Binding a loop-rich surface on a polysaccharide deacetylase

A site built largely from loops, with aromatic rings set among charged side chains and exposed peptide groups, asks a binder to cover nonpolar surface without stranding polar atoms. Such a site on a polysaccharide deacetylase family protein from Bacillaceae was the target of a 73-residue, three-helix minibinder. Nothing here was measured: every structure and outcome was a computed prediction.

Target sequence: MKNYLLAAVLITFTLSSFASGTALSAASQTPSEASSSAKKPKQEAPSSLKRAKYEKTGHVFWDIPVKEKLVAFTFDDGPDPTFTPQILDALKKYDAKATFFVIGEEAERYPEIVKRQAAEGHEIGNHTYRHRFRDGYSPAMLKKELDKNAEVIKGLTGIKPSIFRPVAGYYDKEIVDTAIEGGYNVILWSWHQETRDWSRPGVAKITRNVISDTRPGDVIIFHDAGGDRSQTVKAVENILEILYKNGYQCTTVSDLLYRSNSMLPEPLQ

Starting binder sequence: MKKYTEEEIRAMTPEERKAAFKQLLKDFVEFQKKNPSAARSPDADKIKSENGLSAMDFEGQLFLFQRVFDLED

A model of the two together, with the target as the first chain:
């Protein structure tokens, strides 16, 4: 029943955009011309090879390209008793949906905020139970962290999270394999959409970082916790106004994933 | 912890980057042992005020190294 409710909400957003020939025309145009203009003799940077390797798993994402003017706002480290409600108020004004990568200990401290996040149609992702950084290995510890947090989130909302963002955005083979075995997609963020909101650079700078290069399928990282997030709240309000005036809408990470996989009959994808 | 700008990281040799990244990982683990609640909202600003550093300062440095340069060979 709760899965139907989430699916119904996602389907409603899908109907506002468009099923039809858009996916077919984008498929015919994307493959070759973009590839050939990408500068054949570019150097194979080690980081580009690493990212491409993990993208090939089909379970690790930085961007989630779609044809529609849709982005995912993502918020790490919450819930926060002060700033998470202010973010939710801003999202509600536009009927925008977002994704919150929640710390399990914080969810236990502020369970009513997590319930509100789910009730207002936002996605809740797993950000581990204790948000402890490690030296890059210990699959058994990560599994315990993910399982414990999933129990907390499911107990509060009735929905098991299907997406995971690693602490500090740090990933390696063991982290990725453990997450995939646990049934998660690993969600990083669009490199041009690293806001650095946590450094409190000013509302205008956070706003400009997002709006100057917004692309369909961007995964935008913010933080709704971990310190004074008043700049983040104000920037999110400004960004929502500007993006919606320009025909963008905000949706969940899983909705972007669903749309990027197309439910329509297609040749080969 | 030594904080680097993106320009400073780009100016490093591959060997310097790898060494700096490994030291950053060690420093973050040690910081977290000393400050187990550093990521939690009530304590984060206090810990930054007392130490001059927060968990997010380490995370920001990790992002710069990982995004720009592959440090896993």
């Amino acid at each position: 029943m709760k899965n139907y409710l989430l699916a119904a909400v996602l389907i409603t957003f899908t109907l506002s955009s468009f099923a039809s020939g858009t996916a077919l025309s984008a498929a015919s145009q994307t493959p070759s011309e973009a590839s050939s203009s990408a500068k054949k003799p570019k150097q194979e940077a080690p980081s580009s090879l690493k990212r491409a390797k993990y993208e090939k798993t089909g379970h690790v994402f930085w961007d989630i390209p779609v044809k529609e003017k849709l982005v995912a706002f993502t918020f790490d480290d919450g819930p926060d008793p002060t700033f998470t409600p202010q973010i939710l108020d801003a999202l509600k004004k536009y009927d925008a949906k977002a994704t919150f990568f929640v710390i399990g200990e914080e969810a236990e401290r502020y369970p009513e905020i997590v319930k509100r996040q789910a009730a207002e149609g936002h996605e809740i992702g797993n950000h581990t139970y204790r948000h402890r950084f490690r030296d890059g290995y210990s699959p058994a510890m990560l599994k315990k962290e993910l399982d414990k947090n999933a129990e907390v989130i499911k107990g509060l909302t009735g929905i098991k999270p299907s997406i995971f963002r690693p602490v500090a955005g740090y990933y390696d083979k063991e982290i990725v394999d453990t997450a995939i075995e646990g049934g998660y997609n690993v969600i990083l963020w669009s490199w041009h959409q690293e806001t650095r909101d946590w450094s409190r650079p000013g509302v205008a700078k956070i706003t400009r970082n997002v709006i100057s290069d917004t692309r369909p399928g961007d995964v935008i990282i913010f933080h709704d916790a971990g310190g004074d997030r008043s700049q983040t709240v104000k920037a999110v309000e400004n960004i929502l106004e500007i993006l919606y005036k320009n025909g963008y809408q905000c949706t969940t990470v899983s909705d972007l994933l669903y749309r990027s996989n197309s439910m329509l009959p297609e040749p080969l994808q | 912890m030594k904080k680097y700008t993106e320009e400073e990281i780009r100016a490093m040799t591959p060997e310097e980057r790898k060494a700096a990244f490994k030291q950053l990982l060690k420093d973050f683990v040690e910081f977290q042992k000393k400050n187990p609640s550093a990521a939690r909202s009530p304590d984060a600003d206090k810990i930054k005020s007392e130490n001059g550093l927060s968990a997010m300062d380490f995370e920001g440095q990790l992002f710069l190294f990982q995004r720009v340069f592959d440090l896993e060979d």

The binder's second helix lay against target Phe133 and Tyr170, the following loop passed target His131 and Gly227, and the third helix met target Trp189, Trp191 and Trp198. Each variant was compared with the baseline, the best design up to that point.

Trial 1 combined p.Leu25Phe and p.Gln32Ala in the second helix and scored far below the baseline. Binder Leu25 had rested against target Phe133 and Tyr170, while binder Gln32 had lain along target Arg132 and Phe133 and hydrogen-bonded to the latter's backbone. The variant could not be placed reliably. Alanine cannot make that bond, and phenylalanine may have crowded its neighbors, but the effects were not separable.

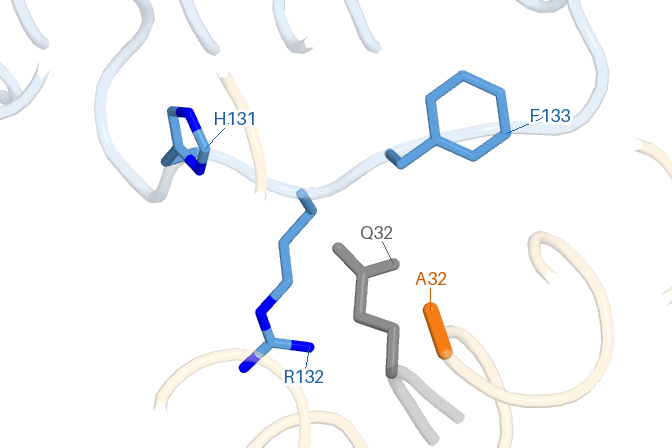
Binder p.Gln32Ala beside target His131, Arg132 and Phe133, with the old side chain gray, the new one orange and target residues blue. Dashes in these pictures mark polar contacts in a single prediction; some don't hold up in repeat predictions, and the text doesn't count them.

In trial 2, p.Phe28Val in the second helix and p.Asp45Leu in the loop were computed to be strongly unfavorable. Binder Phe28 had contacted target Phe133, and binder Asp45 had covered target Gly227 while hydrogen-bonding to the backbone of neighboring Asp228. No dependable binding geometry emerged, plausibly because an aromatic surface and a polar anchor were removed together.

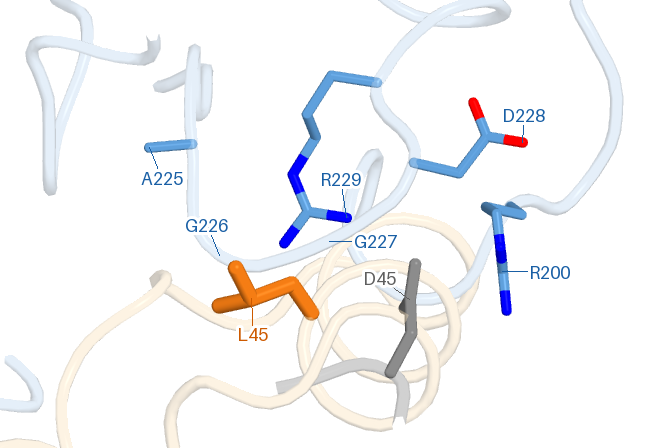
Binder p.Asp45Leu near target Arg200, Gly227 and Asp228.

Trial 3, p.Leu25Tyr with p.Gln32Ile, scored below the baseline. The binder shifted, its Tyr25 kept target Phe133 but lost Tyr170, and its Ile32 found no lasting partner. Either reduced aromatic coverage or the missing glutamine hydrogen bond could have contributed.

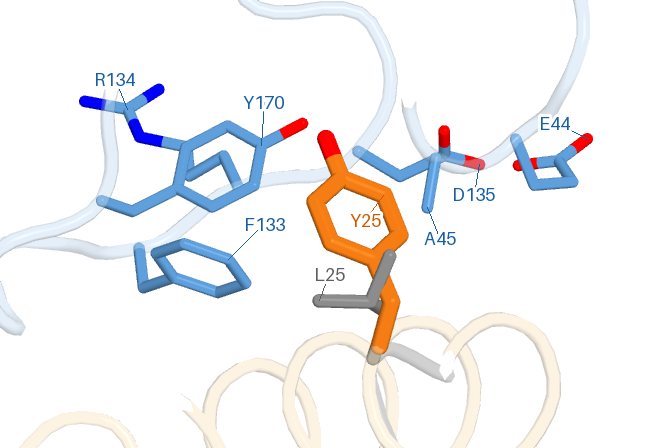
Binder p.Leu25Tyr with target Phe133, Arg134 and Tyr170.

Trial 4 paired p.Arg40Thr in the loop with p.Met56Asn in the third helix and scored above the baseline. Binder Arg40 had formed salt bridges with target Glu105 and Glu106, whereas threonine settled against target Ile103. Binder Met56 had touched target Trp198 and His223; asparagine kept the tryptophan contact and hydrogen-bonded to target Arg229. Elsewhere, binder Asp45 gained a salt bridge to target Arg200, and binder Leu62 reached target Tyr170. The shorter side chains may have allowed better seating overall. Both substitutions were carried forward.

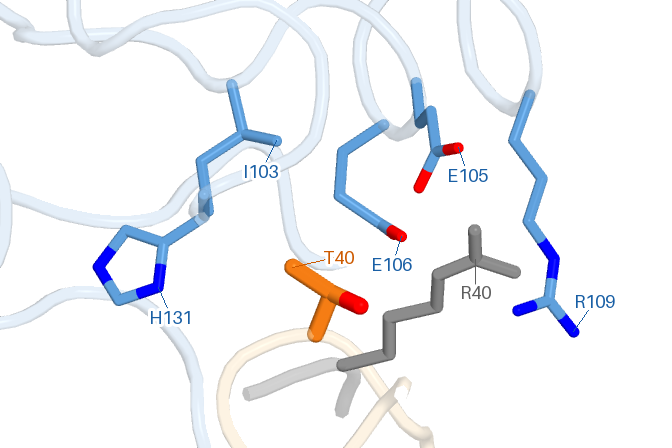
Binder p.Arg40Thr among target Ile103, Glu105 and Glu106.

With p.Arg10Pro in the first helix and p.Glu59Asp in the third, trial 5 scored far below the new baseline. Binder Glu59 had hydrogen-bonded to target His223. The shorter aspartate still touched target Ala168 but lacked that bond and lay near the like charge of target Asp77. Binder position 10 had no persistent target contact in either form, although proline could have disturbed its helix.

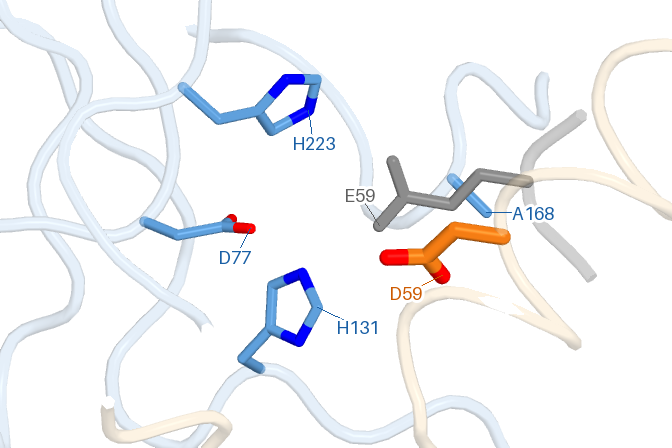
Binder p.Glu59Asp with target Asp77, Ala168 and His223.

Trial 6 introduced p.Ala44Tyr in the loop and p.Gly60Trp in the third helix and scored about level with the baseline, which was retained. Tyrosine lay against target Gly226 as alanine had. Binder Gly60 had only grazed target Trp198, while the new indole spread over target Glu194, Arg196 and Trp198. The added surface came with a shifted pose and no net predicted benefit.

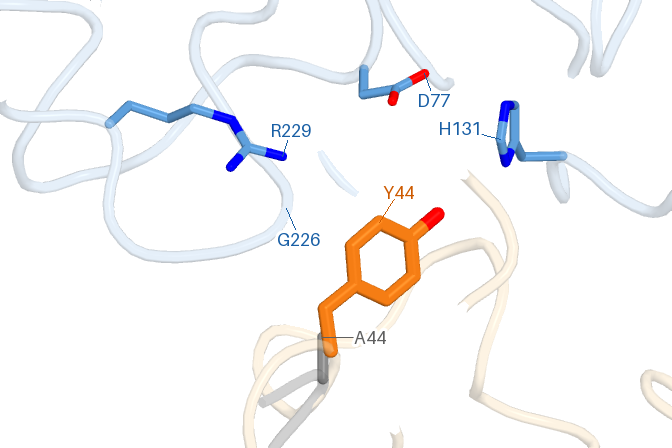
Binder p.Ala44Tyr near target His131, Gly226 and Arg229.

In trial 7, p.Phe28Leu and p.Gln32Val were computed to be strongly unfavorable. Binder Phe28 had by then been touching target Ala168 as well as Phe133, and the variant had no trustworthy placement. Valine, like alanine and isoleucine before it, lacked the amide that had tied binder Gln32 to the target backbone, suggesting a shared cause.

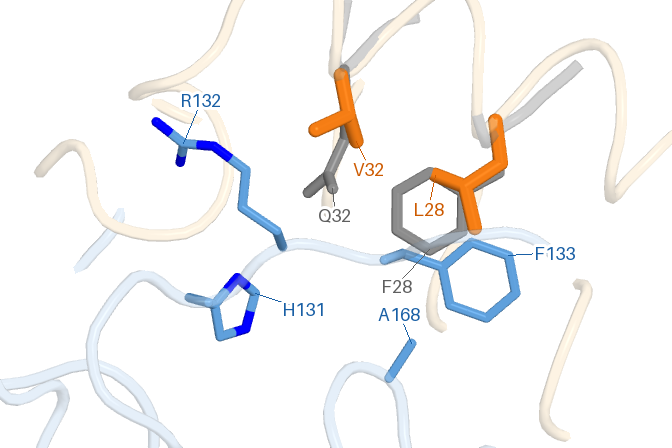
Binder p.Gln32Val and p.Phe28Leu beside target Arg132, Phe133 and Ala168.

Trial 8, p.Asp45Lys with p.Glu59Thr, scored far below the baseline. Binder Lys45 merely skimmed target Arg200, Gly227 and Asp228, all of which aspartate had engaged. Binder Thr59 lost the hydrogen bond to target His223 and scarcely reached Ala168. Reversing a charge beside arginine and shortening a hydrogen-bonding side chain were both plausible costs.

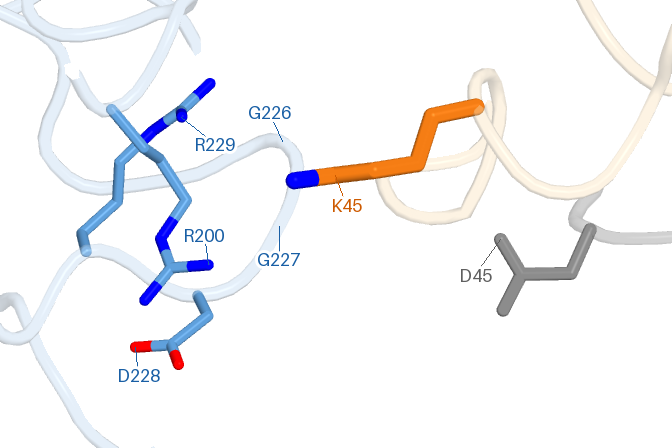
Binder p.Asp45Lys with target Arg200, Gly227 and Asp228.

Trial 9 joined p.Ala39Gly in the loop to p.Asp57Ser in the third helix and was computed to be strongly unfavorable. Binder Ala39 had leaned on target His131, to which glycine instead made a hydrogen bond through its backbone. Binder position 57 remained at the fringe of target Trp198. These local changes explained little, though the binder moved and its Phe28 and Phe63 lost target Ala168 and Trp191, respectively.

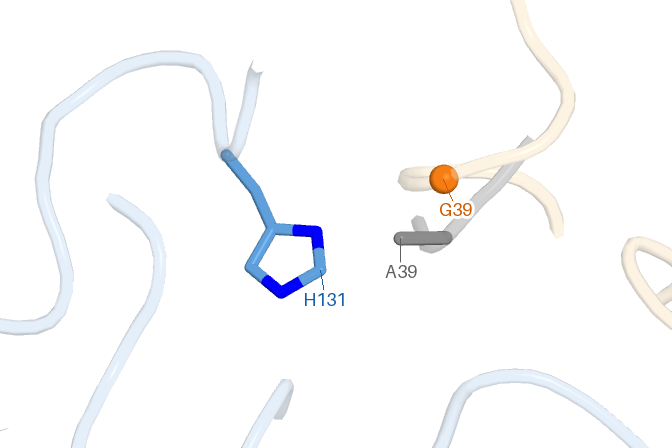
Binder p.Ala39Gly next to target His131.

In trial 10, p.Phe28Met and p.Leu71Gln, the latter at the end of the third helix, were computed to be roughly neutral and were not kept. Methionine preserved the contacts with target Phe133 and Ala168, suggesting that a flexible nonpolar chain could stand in for the ring. Binder position 71 left target Trp191 and only brushed Lys50. Binder Phe69 gained target Leu49, while binder Asp45 lost its salt bridge.

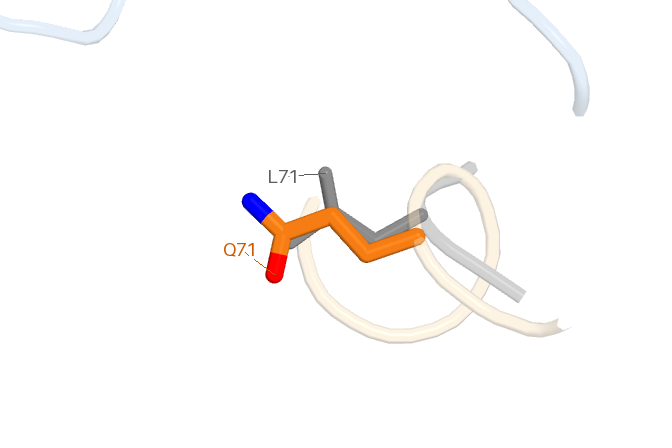
Binder p.Leu71Gln, with no target residue close enough to be drawn.

Trial 11, p.Phe28Leu with p.Arg67Leu in the third helix, scored about even with the baseline and left it in place. Binder Leu28 held target Phe133 but not Ala168, and binder Leu67 lay on target Trp191 as arginine had. Tolerance of Leu28 here pointed to p.Gln32Val as the likelier liability in trial 7.

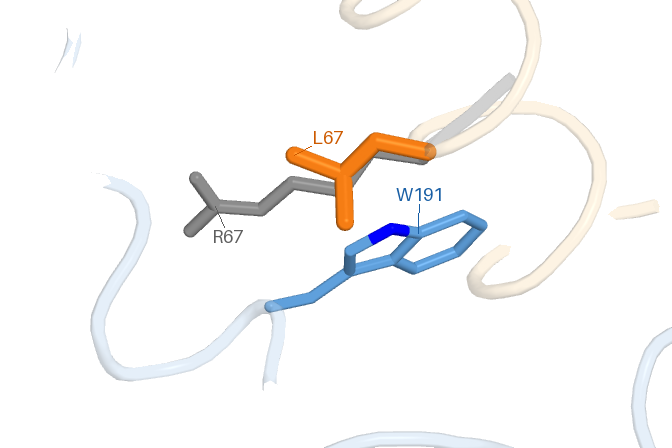
Binder p.Arg67Leu beside target Trp191.

Trial 12 combined p.Arg10Ser with p.Gly60Ile and scored far below the baseline. Binder position 10 again had no stable partner. Binder Ile60 pressed on target Trp198, but the pose moved, separating binder Phe28 from target Ala168 and binder Ala39 from target His131. Since tryptophan had been tolerated at position 60, bulk alone was a poor explanation; branching near the backbone, or a structural role for binder Arg10, remained possible.

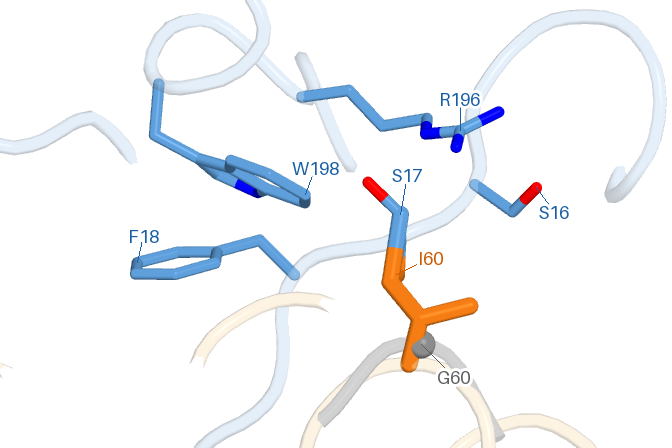
Binder p.Gly60Ile near target Arg196 and Trp198.

In trial 13, the third-helix substitutions p.Leu62Ile and p.Leu71Glu were computed to be favorable. Binder Leu62 had contacted target Tyr170, and isoleucine spanned both that ring and Phe133. Binder Glu71 gave up leucine's contact with target Trp191 for a glancing approach to Lys50, and binder Lys18 reached target Pro46. Better aromatic packing or a loose charge attraction may have helped, but neither substitution was isolated. Both entered the baseline.

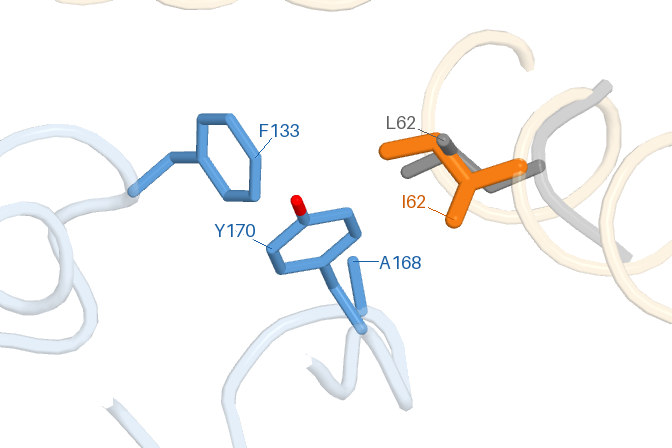
Binder p.Leu62Ile among target Phe133, Ala168 and Tyr170.

Trial 14, with p.Phe21Asp in the second helix and p.Asp70Arg in the third, scored far below that baseline. Binder Phe21 had covered target Tyr170, whereas aspartate made no sustained contact. Binder Asp70 had lain against target Arg51 and Trp191, with hydrogen bonds involving Lys50 and Arg51; arginine kept Trp191 but bonded to target Tyr171 instead. The lost ring contact and the rearranged hydrogen bonds were both candidate causes.

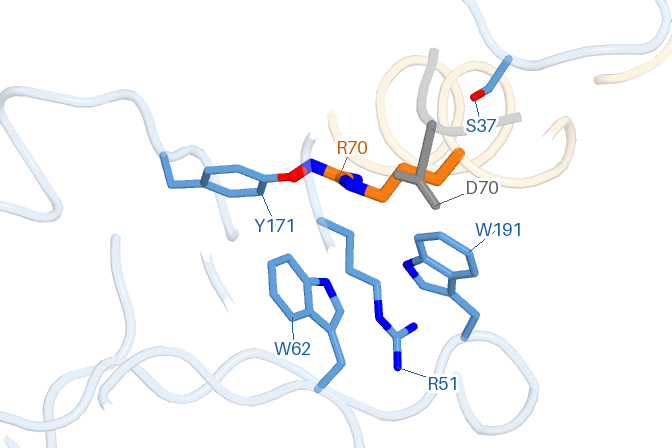
Binder p.Asp70Arg with target Arg51, Tyr171 and Trp191.

Trial 15 paired p.Ser37His in the loop with p.Asp70Trp and scored above the baseline. Binder Ser37 had lacked a regular partner, and histidine only just reached target Glu105. Binder Trp70 surrendered aspartate's hydrogen bonds but stayed against target Arg51 and Trp191, whose flat cationic and aromatic groups generally suit an indole. As the pose adjusted, binder Glu6 formed a salt bridge with target Arg196, and the backbones of binder Ser41 and target Gly227 became hydrogen-bonded. The gain may therefore have been distributed across the interface. Both substitutions were kept.

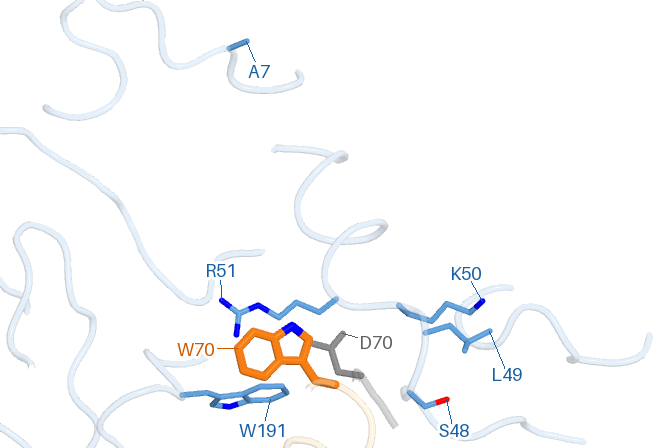
Binder p.Asp70Trp beside target Lys50, Arg51 and Trp191.

The best design overall thus carried p.Ser37His, p.Arg40Thr, p.Met56Asn, p.Leu62Ile, p.Asp70Trp and p.Leu71Glu. It scored far above the start, and its interface was predicted with confidence.

Final binder sequence: MKKYTEEEIRAMTPEERKAAFKQLLKDFVEFQKKNPHAATSPDADKIKSENGLSANDFEGQIFLFQRVFWEED

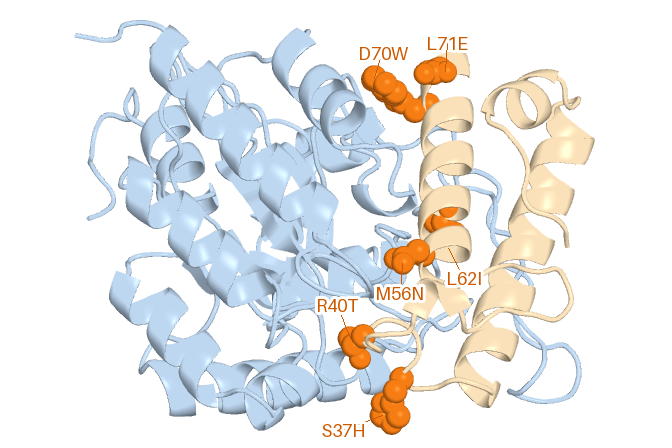
The final complex, with the target pale blue, the binder pale orange and side chains that differ from the start as orange spheres.

Taken together, the predictions favored nonpolar cover for the target's aromatic rings. Binder Phe21, Leu25, Phe28, Val29 and Ile62 covered the patch around target Phe133 and Tyr170, with methionine or leucine tolerated at position 28 in some pairings. Binder Phe63 and Trp70 gathered around target Trp191. Around this packing, the favored polar residues were binder Gln32 for the backbone of target Phe133, binder Asp45 near target Arg200, binder Asn56 between target Trp198 and Arg229, and a full-length glutamate at binder position 59, despite nearby target Asp77. The best design also had a compact threonine at binder position 40 and retained Gln66, bonded to the backbone of target Gly169.

Although paired substitutions left individual effects uncertain, the predictions disfavored binders with a nonpolar residue at 32, an aromatic ring at 25, aspartate at 21, leucine or lysine at 45, or a shortened side chain at 59. They also gave reason for caution about glycine at 39, isoleucine at 60 and replacement of Arg10. Extra contact surface alone did not ensure better predicted binding.